Student: An arginine stands out on a loop of bacterial Peptidase M54, amid several acidic residues. What does a 73-residue minibinder need to engage this site?

The target sequence is: MPQKTLLLVSVGSPPASLLRDLQDPLAAQMGVAAVVSKTVLPTPAYAFNKDRGQYHCNAIMRRLTPMQEPGQFAVLGISDVDLFVPDSPFVFGEADRESKTAVMSLHRLAQGAASEMLRRRAQVEVVHQAGHLLGLSYCEDPRCVMFFAQTPQDCDRKQLSLCNLCRNELQKLNR

The starting binder is: EPLKVYFRKDGEEYVADISIDREYGRAIVKQTKKDDESSSLQVFRMGVSKRVSDEKVVEKVKEYLRRQNIEVL

Modelled complex:
């Protein structure tokens, strides 16, 4: 049975080793094989909103859409810039199932974080975004990887794994 | 059908308009002054279960406002 393949794309200058550290959690927790793209997108000036001082997720995701290759179910950008969507003051990430794209940001996750803490936060967030791409919704259990995190500390409280309800939901979605 | 919560803050009346996106399990809450739709718009998200009732989402927004010491109308 073919495993779903996810393309990870650097946007800006995230650490390359960090992208590699995302592969195992995605496989273990979501059954997704992550491949790191050799193409690195530059800092996404086209997405910048000067009034907010932030980068618009949808603009970045539109640039990710054509990068999807045959056999890949989605593309997920890993960025080092601060992200927003119109209906939130910021986001750690955003996913769109219709375009099969997502983007996440290390910007706020890195604040006050040693490299080990940043790696853990990024692993939590990438598994979370993959969950949305696979059809899962936000979970109200604050320990579930699908929980809606509002602070980096919320990410620290989350486990990498799905709670039982979300695991059952994922099983239903795979049928 | 629109979901609304009315509240009072510093002597002014506001409305919180709630949109539920069950596909992702989130509620989007937009706040404006009752008599000035061009007022400062505050927008935020809440995580909600995709199975949540509209009434429970309204109650979650009311609880959020009450924790801010805001008078829910």
């Amino acid at each position: 049975m073919p495993q779903k393949t996810l393309l990870l794309v650097s946007v800006g200058s995230p650490p390359a080793s960090l992208l590699r550290d995302l592969q195992d959690p995605l496989a273990a927790q979501m059954g997704v094989a992550a491949v790191v793209s050799k193409t690195v997108l530059p800092t996404p000036a086209y997405a910048f909103n000067k009034d907010r001082g932030q980068y618009h997720c949808n603009a970045i995701m539109r640039r990710l859409t054509p990068m999807q290759e045959p056999g890949q179910f989605a593309v997920l950008g890993i960025s080092d810039v601060d992200l927003f969507v119109p209906d939130s003051p910021f986001v750690f990430g955003e996913a769109d199932r219709e375009s099969k794209t997502a983007v996440m940001s290390l910007h706020r996750l890195a604040q006050g974080a040693a490299s080990e803490m940043l790696r853990r936060r990024a692993q939590v967030e990438v598994v979370h975004q993959a969950g949305h791409l696979l059809g899962l919704s936000y979970c109200e259990d604050p320990r579930c990887v699908m929980f809606f995190a509002q602070t980096p500390q919320d990410c620290d409280r989350k486990q990498l794994s799905l709670c039982n309800l979300c695991r059952n939901e994922l099983q239903k979605l795979n049928r | 059908e629109p979901l609304k919560v009315y509240f009072r803050k510093d002597g002014e009346e506001y409305v919180a308009d709630i949109s539920i996106d069950r596909e992702y399990g989130r509620a989007i809450v937009k706040q404006t002054k009752k008599d000035d739709e061009s007022s400062s718009l505050q927008v935020f998200r809440m995580g909600v279960s995709k199975r949540v009732s509209d009434e429970k989402v309204v109650e979650k927004v009311k609880e959020y406002l009450r924790r801010q010491n805001i008078e829910v109308l």

Tutor: Every structure and outcome here is inferred from computer predictions, with nothing measured. That arginine is the target's Arg97, and it meets the binder's Glu23 and Tyr24. Elsewhere, basic binder residues pair with target acids: Arg26 with Glu94, Arg45 with Asp87 and Glu94, Lys50 with Glu169, and Lys60 with Glu140. Each step makes one swap in the best design so far and is judged against it.

Student: Could p.Glu23His boost the binder's predicted affinity for the target?

Tutor: No, it is predicted to reduce binding. Glu23 sits in a loop and holds the target's Arg97 through a salt bridge, packing and a backbone hydrogen bond. Histidine lacks the negative charge, which may matter, but the variant cannot be placed reliably on the target.

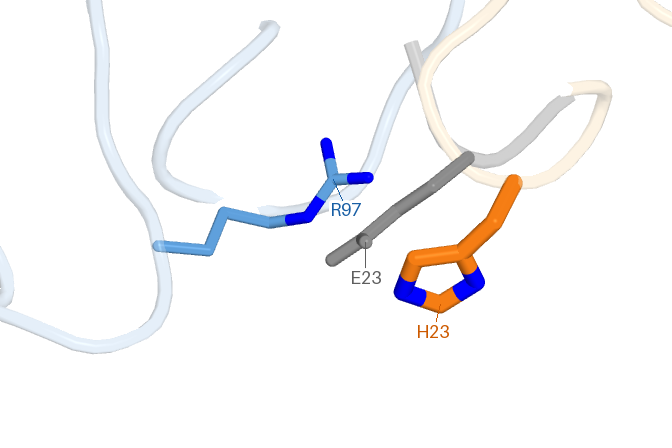
The p.Glu23His swap beside target Arg97, with the old side chain gray, the new one orange and target residues blue. Here and below, any dashes link polar atoms that lie close in one sampled model; the text counts only contacts that most of the models share.

Student: Would you expect p.Tyr24Phe to help the binder engage the target?

Tutor: No, it is expected to hinder engagement. This loop tyrosine rests against the target's Ala95, Arg97 and His132, hydrogen-bonds to the backbone of the first two, and pairs backbone to backbone with target Tyr138. Phenylalanine keeps the ring without the hydroxyl and yields no dependable complex, suggesting that the hydroxyl's bonds help seat the loop.

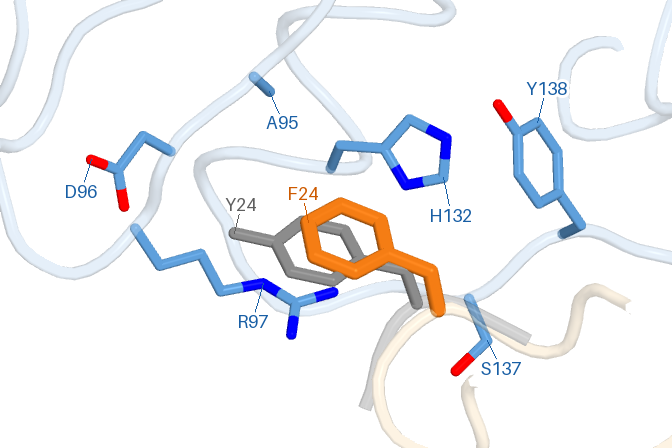
The p.Tyr24Phe swap among target Ala95, Arg97, His132 and Tyr138.

Student: If p.Val48Lys were adopted, would it be worth keeping?

Tutor: No, predicted binding declines sharply. Val48, in a binder loop, only grazes the target's Tyr138 and Glu140. With lysine the binder's placement is uncertain, so it is only an inference that a long, charged side chain fits poorly there.

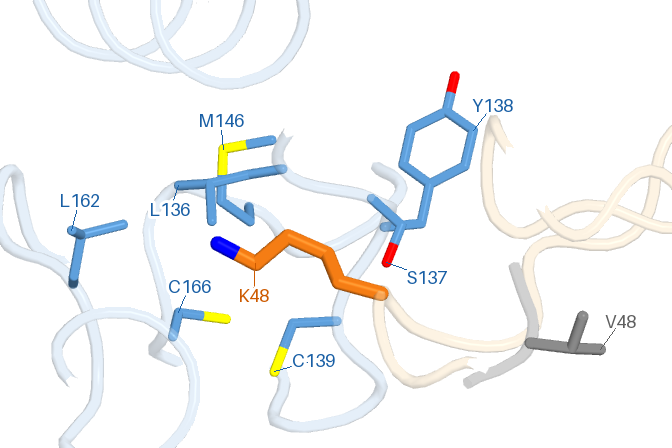
The p.Val48Lys variant laid onto the earlier design's pose, near target Leu136, Tyr138, Met146 and Leu162.

Student: Is binding enhanced by p.Val52Lys?

Tutor: Yes, greatly, in the prediction. The loop valine has no lasting contact with the target, whereas lysine forms a salt bridge with its Glu140. The binder also gains packing from Ser49 on that glutamate and from Arg45 on target Asp87, though its Tyr24 lets go of target Ala95. Another positive charge beside the acid plausibly explains the gain. This becomes the best design so far.

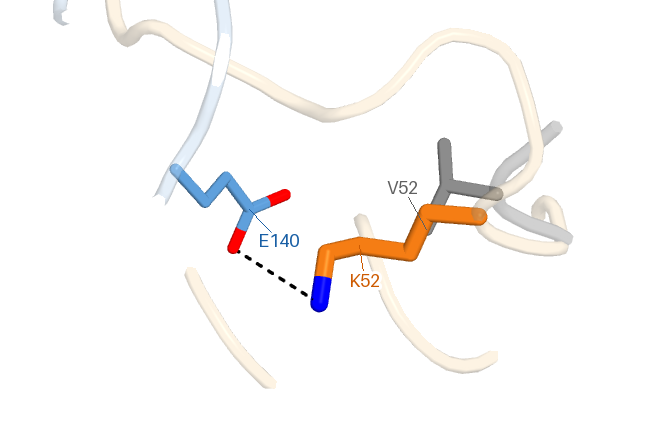
The p.Val52Lys swap beside target Glu140.

Student: How would p.Arg45Tyr change the interaction?

Tutor: It is predicted to weaken it severely. From a binder strand, Arg45 bridges the target's Asp87 and Glu94 and lies against its Ser88. The tyrosine variant has no trustworthy docked arrangement. Perhaps the bulky, neutral ring gives up both salt bridges without supplying anything in their place.

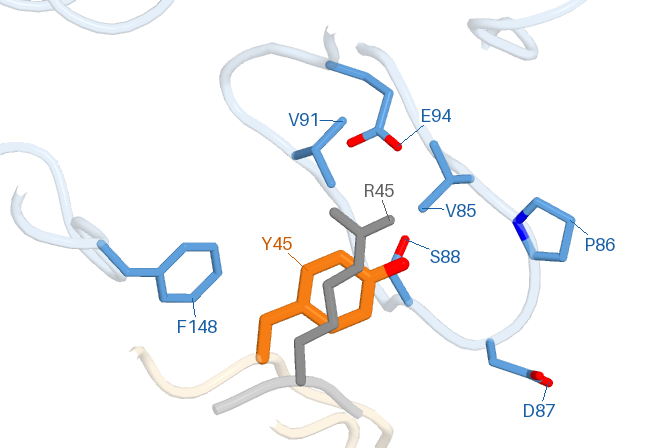
The p.Arg45Tyr swap among target Asp87, Ser88, Glu94 and Phe148.

Student: Is the p.Lys56Glu variant predicted to be the better binder?

Tutor: No, it is predicted to be comparable. Neither residue makes a stable target contact from this helix position, which probably explains why reversing the charge matters so little. The binder's Lys52 adds packing on target Glu140, but the swap is not kept.

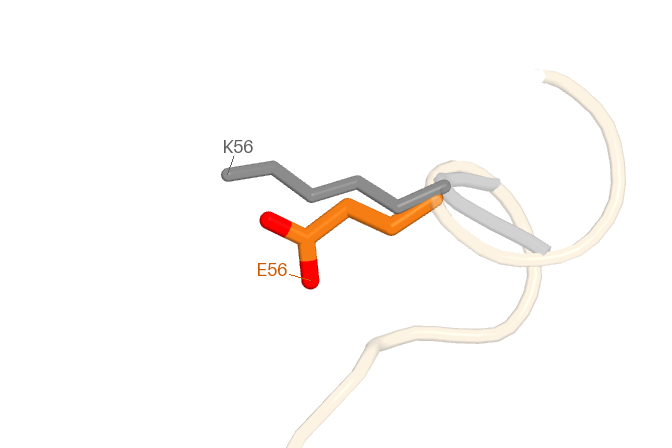
The p.Lys56Glu swap, with no target residue close enough to draw.

Student: Could p.Tyr24Asp boost predicted binding?

Tutor: No, it is expected to reduce binding a great deal. Aspartate has no ring to lay against the target's Arg97 and His132, and is probably too short to reach the backbone that tyrosine bonds to. That reasoning rests on the old contacts, since the new complex is uncertain.

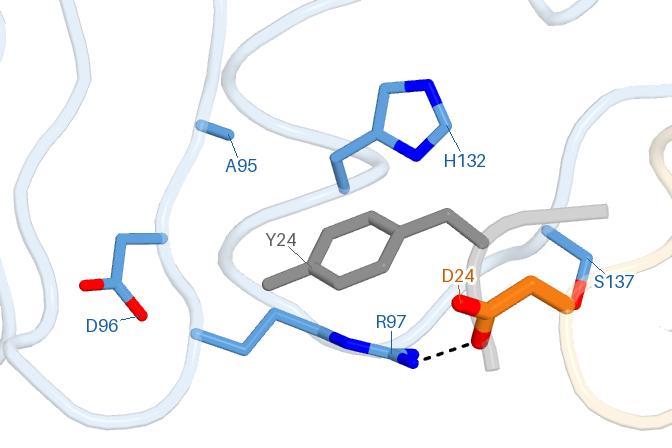
The p.Tyr24Asp swap near target Asp96, Arg97 and His132.

Student: Would you expect p.Gly25Ile to help engagement?

Tutor: No, it is expected to hinder it badly. This strand glycine lightly brushes the target's Ser137 and Tyr138, while isoleucine finds no consistent partner. The binder's Arg26, Met46 and Lys50 gain contacts with target Asp87, Phe148 and Ser137 respectively, but its Glu23 and Tyr24 lose their hydrogen bonds to target Arg97. Added bulk seems to shift the binder out of position.

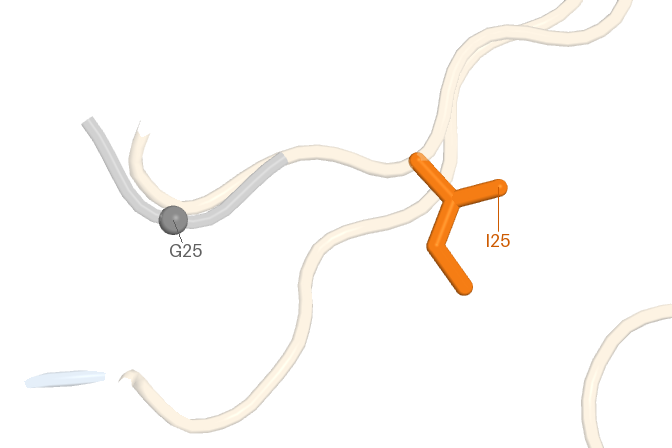
The p.Gly25Ile swap, with the old binder laid onto the new pose and no target residue close enough to draw.

Student: If p.Glu23Arg were adopted, would it be worth keeping?

Tutor: No, computed binding falls steeply. Arginine keeps the backbone hydrogen bond to target Arg97 but loses the salt bridge and packing, and binder Arg45 stops resting on target Asp87. A new salt bridge to the target's Glu98 apparently cannot compensate in this design.

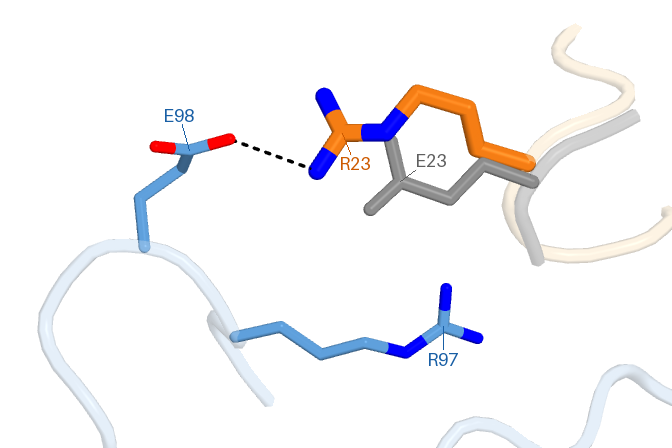
The p.Glu23Arg swap beside target Arg97 and Glu98.

Student: Is binding enhanced by p.Gly25Leu?

Tutor: No, it is predicted to be greatly diminished, and no convincing complex emerges. Taken with isoleucine, this suggests that the binder passes too close to the target's Ser137 and Tyr138 to accommodate a large side chain in place of glycine.

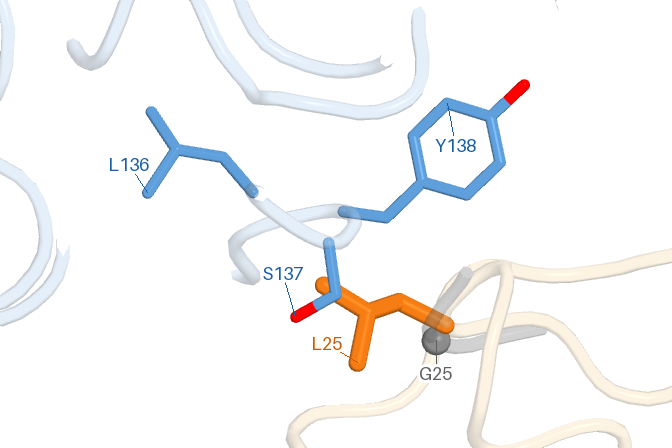
The p.Gly25Leu variant laid onto the earlier design's pose, near target Leu136, Ser137 and Tyr138.

Student: How would p.Lys50Asp change the interaction?

Tutor: It would weaken it greatly, according to the model. The loop lysine forms a salt bridge with Glu169 on a target helix, whereas aspartate merely skims the target's Ser137. Replacing an attractive pair with like charges is the probable cost.

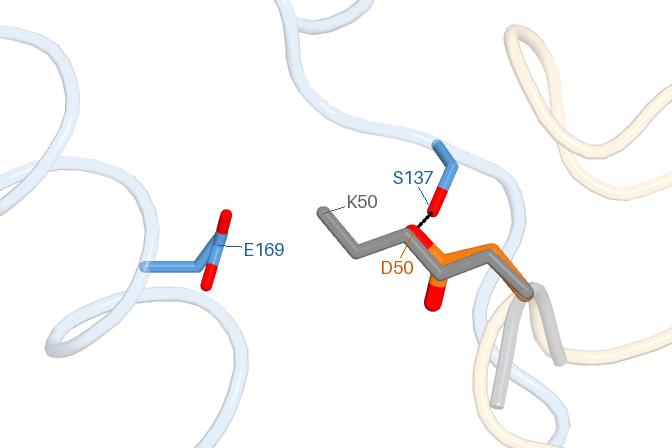
The p.Lys50Asp swap near target Ser137 and Glu169.

Student: Is the p.Tyr24Trp variant predicted to be the better binder?

Tutor: No, it is predicted to be worse. Tryptophan lies against the target's Ala95, Arg97 and His132 and keeps the backbone pairing with its Tyr138, but loses the hydrogen bond to Arg97. Binder Glu23 also loosens its hold on that arginine, and binder Arg26 loses its bridge to target Glu94. As with phenylalanine, an aromatic ring alone seems insufficient.

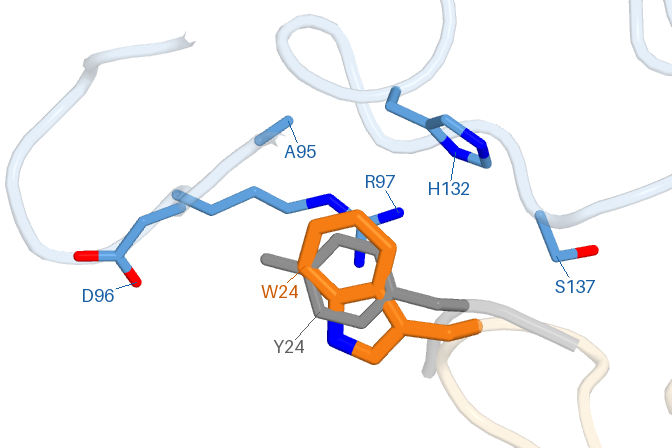
The p.Tyr24Trp swap among target Ala95, Arg97 and His132.

Student: Could p.Val43Gly boost predicted affinity?

Tutor: Yes, it is predicted to boost binding. The loop valine leans on target Asp87, while glycine hardly touches the target. Its binder neighbours gain hydrogen bonds, however: Gln42 to the backbone of target Ser88, and Phe44 backbone to backbone with target Asp87. A smaller, more flexible residue may let the two chains approach more closely. Gly43 joins Lys52 in the best design so far.

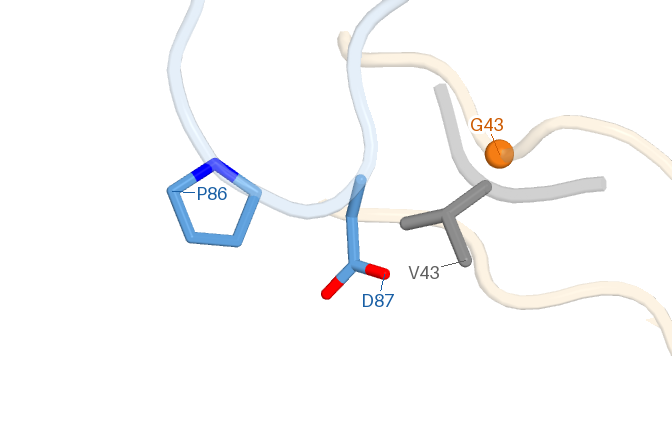
The p.Val43Gly swap beside target Pro86 and Asp87.

Student: Would you expect p.Met46Ile to help the binder engage?

Tutor: Yes, it is expected to help. Methionine on this strand only brushes target Phe148, and isoleucine is just as light on Phe148 and nearby Gln150. Binder Gln42 gains a hydrogen bond to the backbone of target Pro86. The direct contacts explain little, though a beta-branched residue may steady the strand. Ile46 is carried forward too.

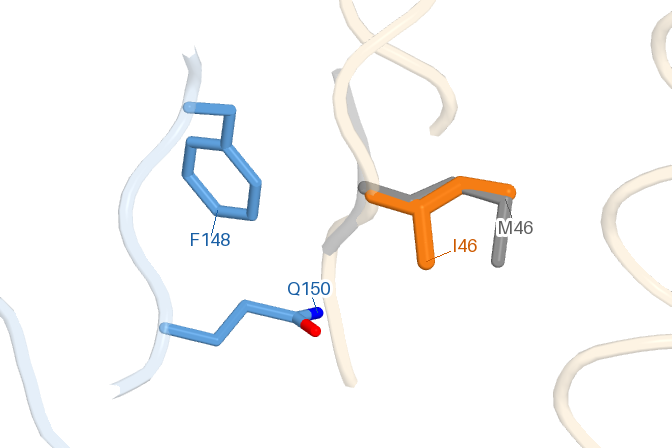
The p.Met46Ile swap near target Phe148 and Gln150.

Student: If p.Gly43Val were adopted now, would it be worth keeping?

Tutor: No, predicted binding declines. Valine rests on target Asp87 again, and binder Arg45 on target Ser88, but the binder's Gln42 and Phe44 lose their hydrogen bonds to that loop. The reversal supports the idea that those bonds are worth more than valine's packing, and glycine stays.

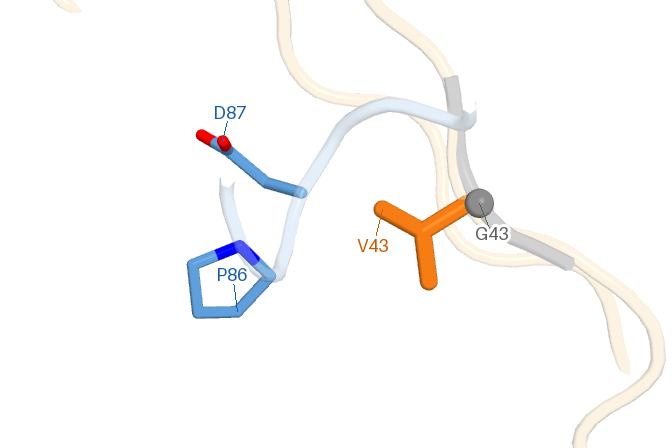
The p.Gly43Val swap beside target Pro86 and Asp87.

Student: Is binding enhanced by p.Val48Tyr?

Tutor: No, modelled binding is diminished. Like valine, tyrosine makes only glancing contact with the target's Tyr138 and Glu140, while binder Lys52 gains packing on that glutamate. These contacts do not explain the decline, although both larger residues tried here fare worse than valine.

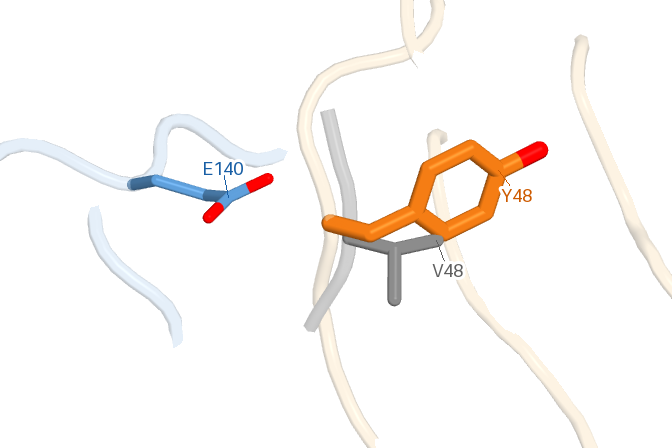
The p.Val48Tyr swap near target Glu140.

Student: How would p.Glu23Arg change the interaction with Gly43 and Ile46 in place?

Tutor: It is predicted to change it very little. Arginine retains only the backbone hydrogen bond to target Arg97, and binder Gln42 loses its bonds to target Pro86 and Ser88. The contacts leave unclear why the earlier penalty disappears; perhaps this design depends less on the salt bridge. Glu23 stays.

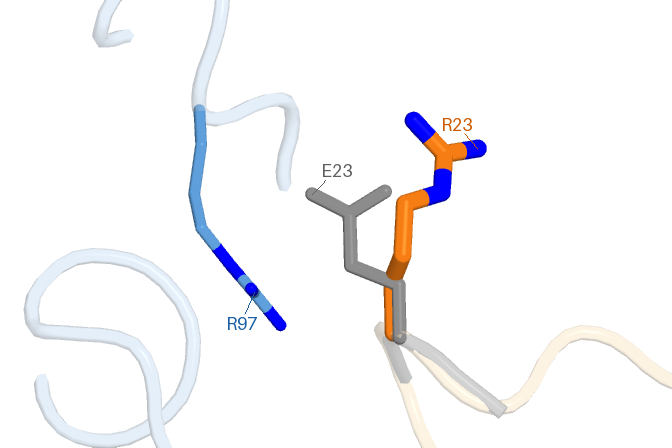
The p.Glu23Arg swap beside target Arg97.

Student: Is the p.Arg45His variant predicted to be the better binder?

Tutor: No, it is predicted to be comparable. Histidine gives up the salt bridges to target Asp87 and Glu94. Instead it hydrogen-bonds to the target backbone at Pro86 and Asp87, nestles against Ser88 and Phe148 there, and bonds through its own backbone to target Gln150. Binder Lys30 gains packing on target Asp87, while binder Gln42 and Ser49 lose bonds to target Pro86 and Glu140 respectively. Gains and losses appear to balance, and Arg45 stays.

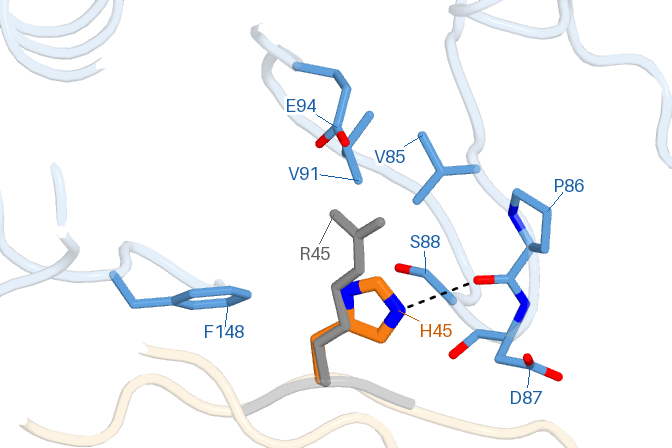
The p.Arg45His swap among target Pro86, Asp87, Ser88, Glu94 and Phe148.

Student: Which design comes out best overall?

Tutor: The one carrying p.Val43Gly, p.Met46Ile and p.Val52Lys. It is predicted to bind far better than the start, with a confidently modelled interface.

Its sequence is: EPLKVYFRKDGEEYVADISIDREYGRAIVKQTKKDDESSSLQGFRIGVSKRKSDEKVVEKVKEYLRRQNIEVL

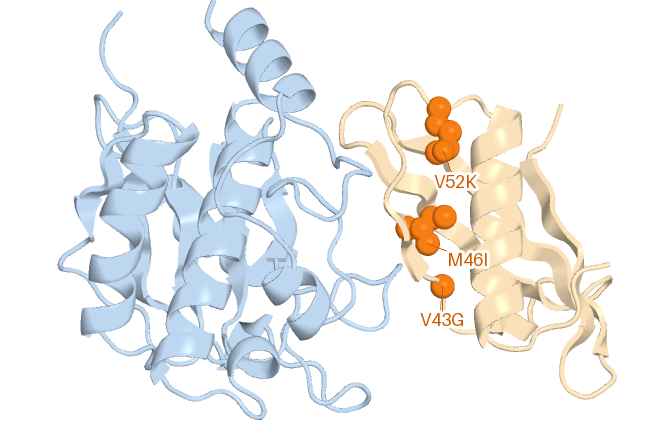
The whole final complex, with the target pale blue, the binder pale orange and side chains that differ from the start as orange spheres.

Student: So what does this target want from a binder?

Tutor: The predictions favor positive charges placed to reach its acids: binder Lys52 alongside Lys60 at target Glu140, and binder Lys50 at target Glu169. The binder's Arg45 suits target Asp87 and Glu94, although histidine does about as well through other contacts. At the target's Arg97, they favor binder Tyr24, with both ring and hydroxyl, next to Glu23, whose importance depends on the rest of the design. Elsewhere in the binder they favor isoleucine at 46, compact valine at 48, and glycine at 25 and 43, where the chains seem to need room to meet.

They argue against bulk at binder positions 25 and 48, valine at 43, tyrosine at 45, an acid at 50, and any of the tested replacements for Tyr24.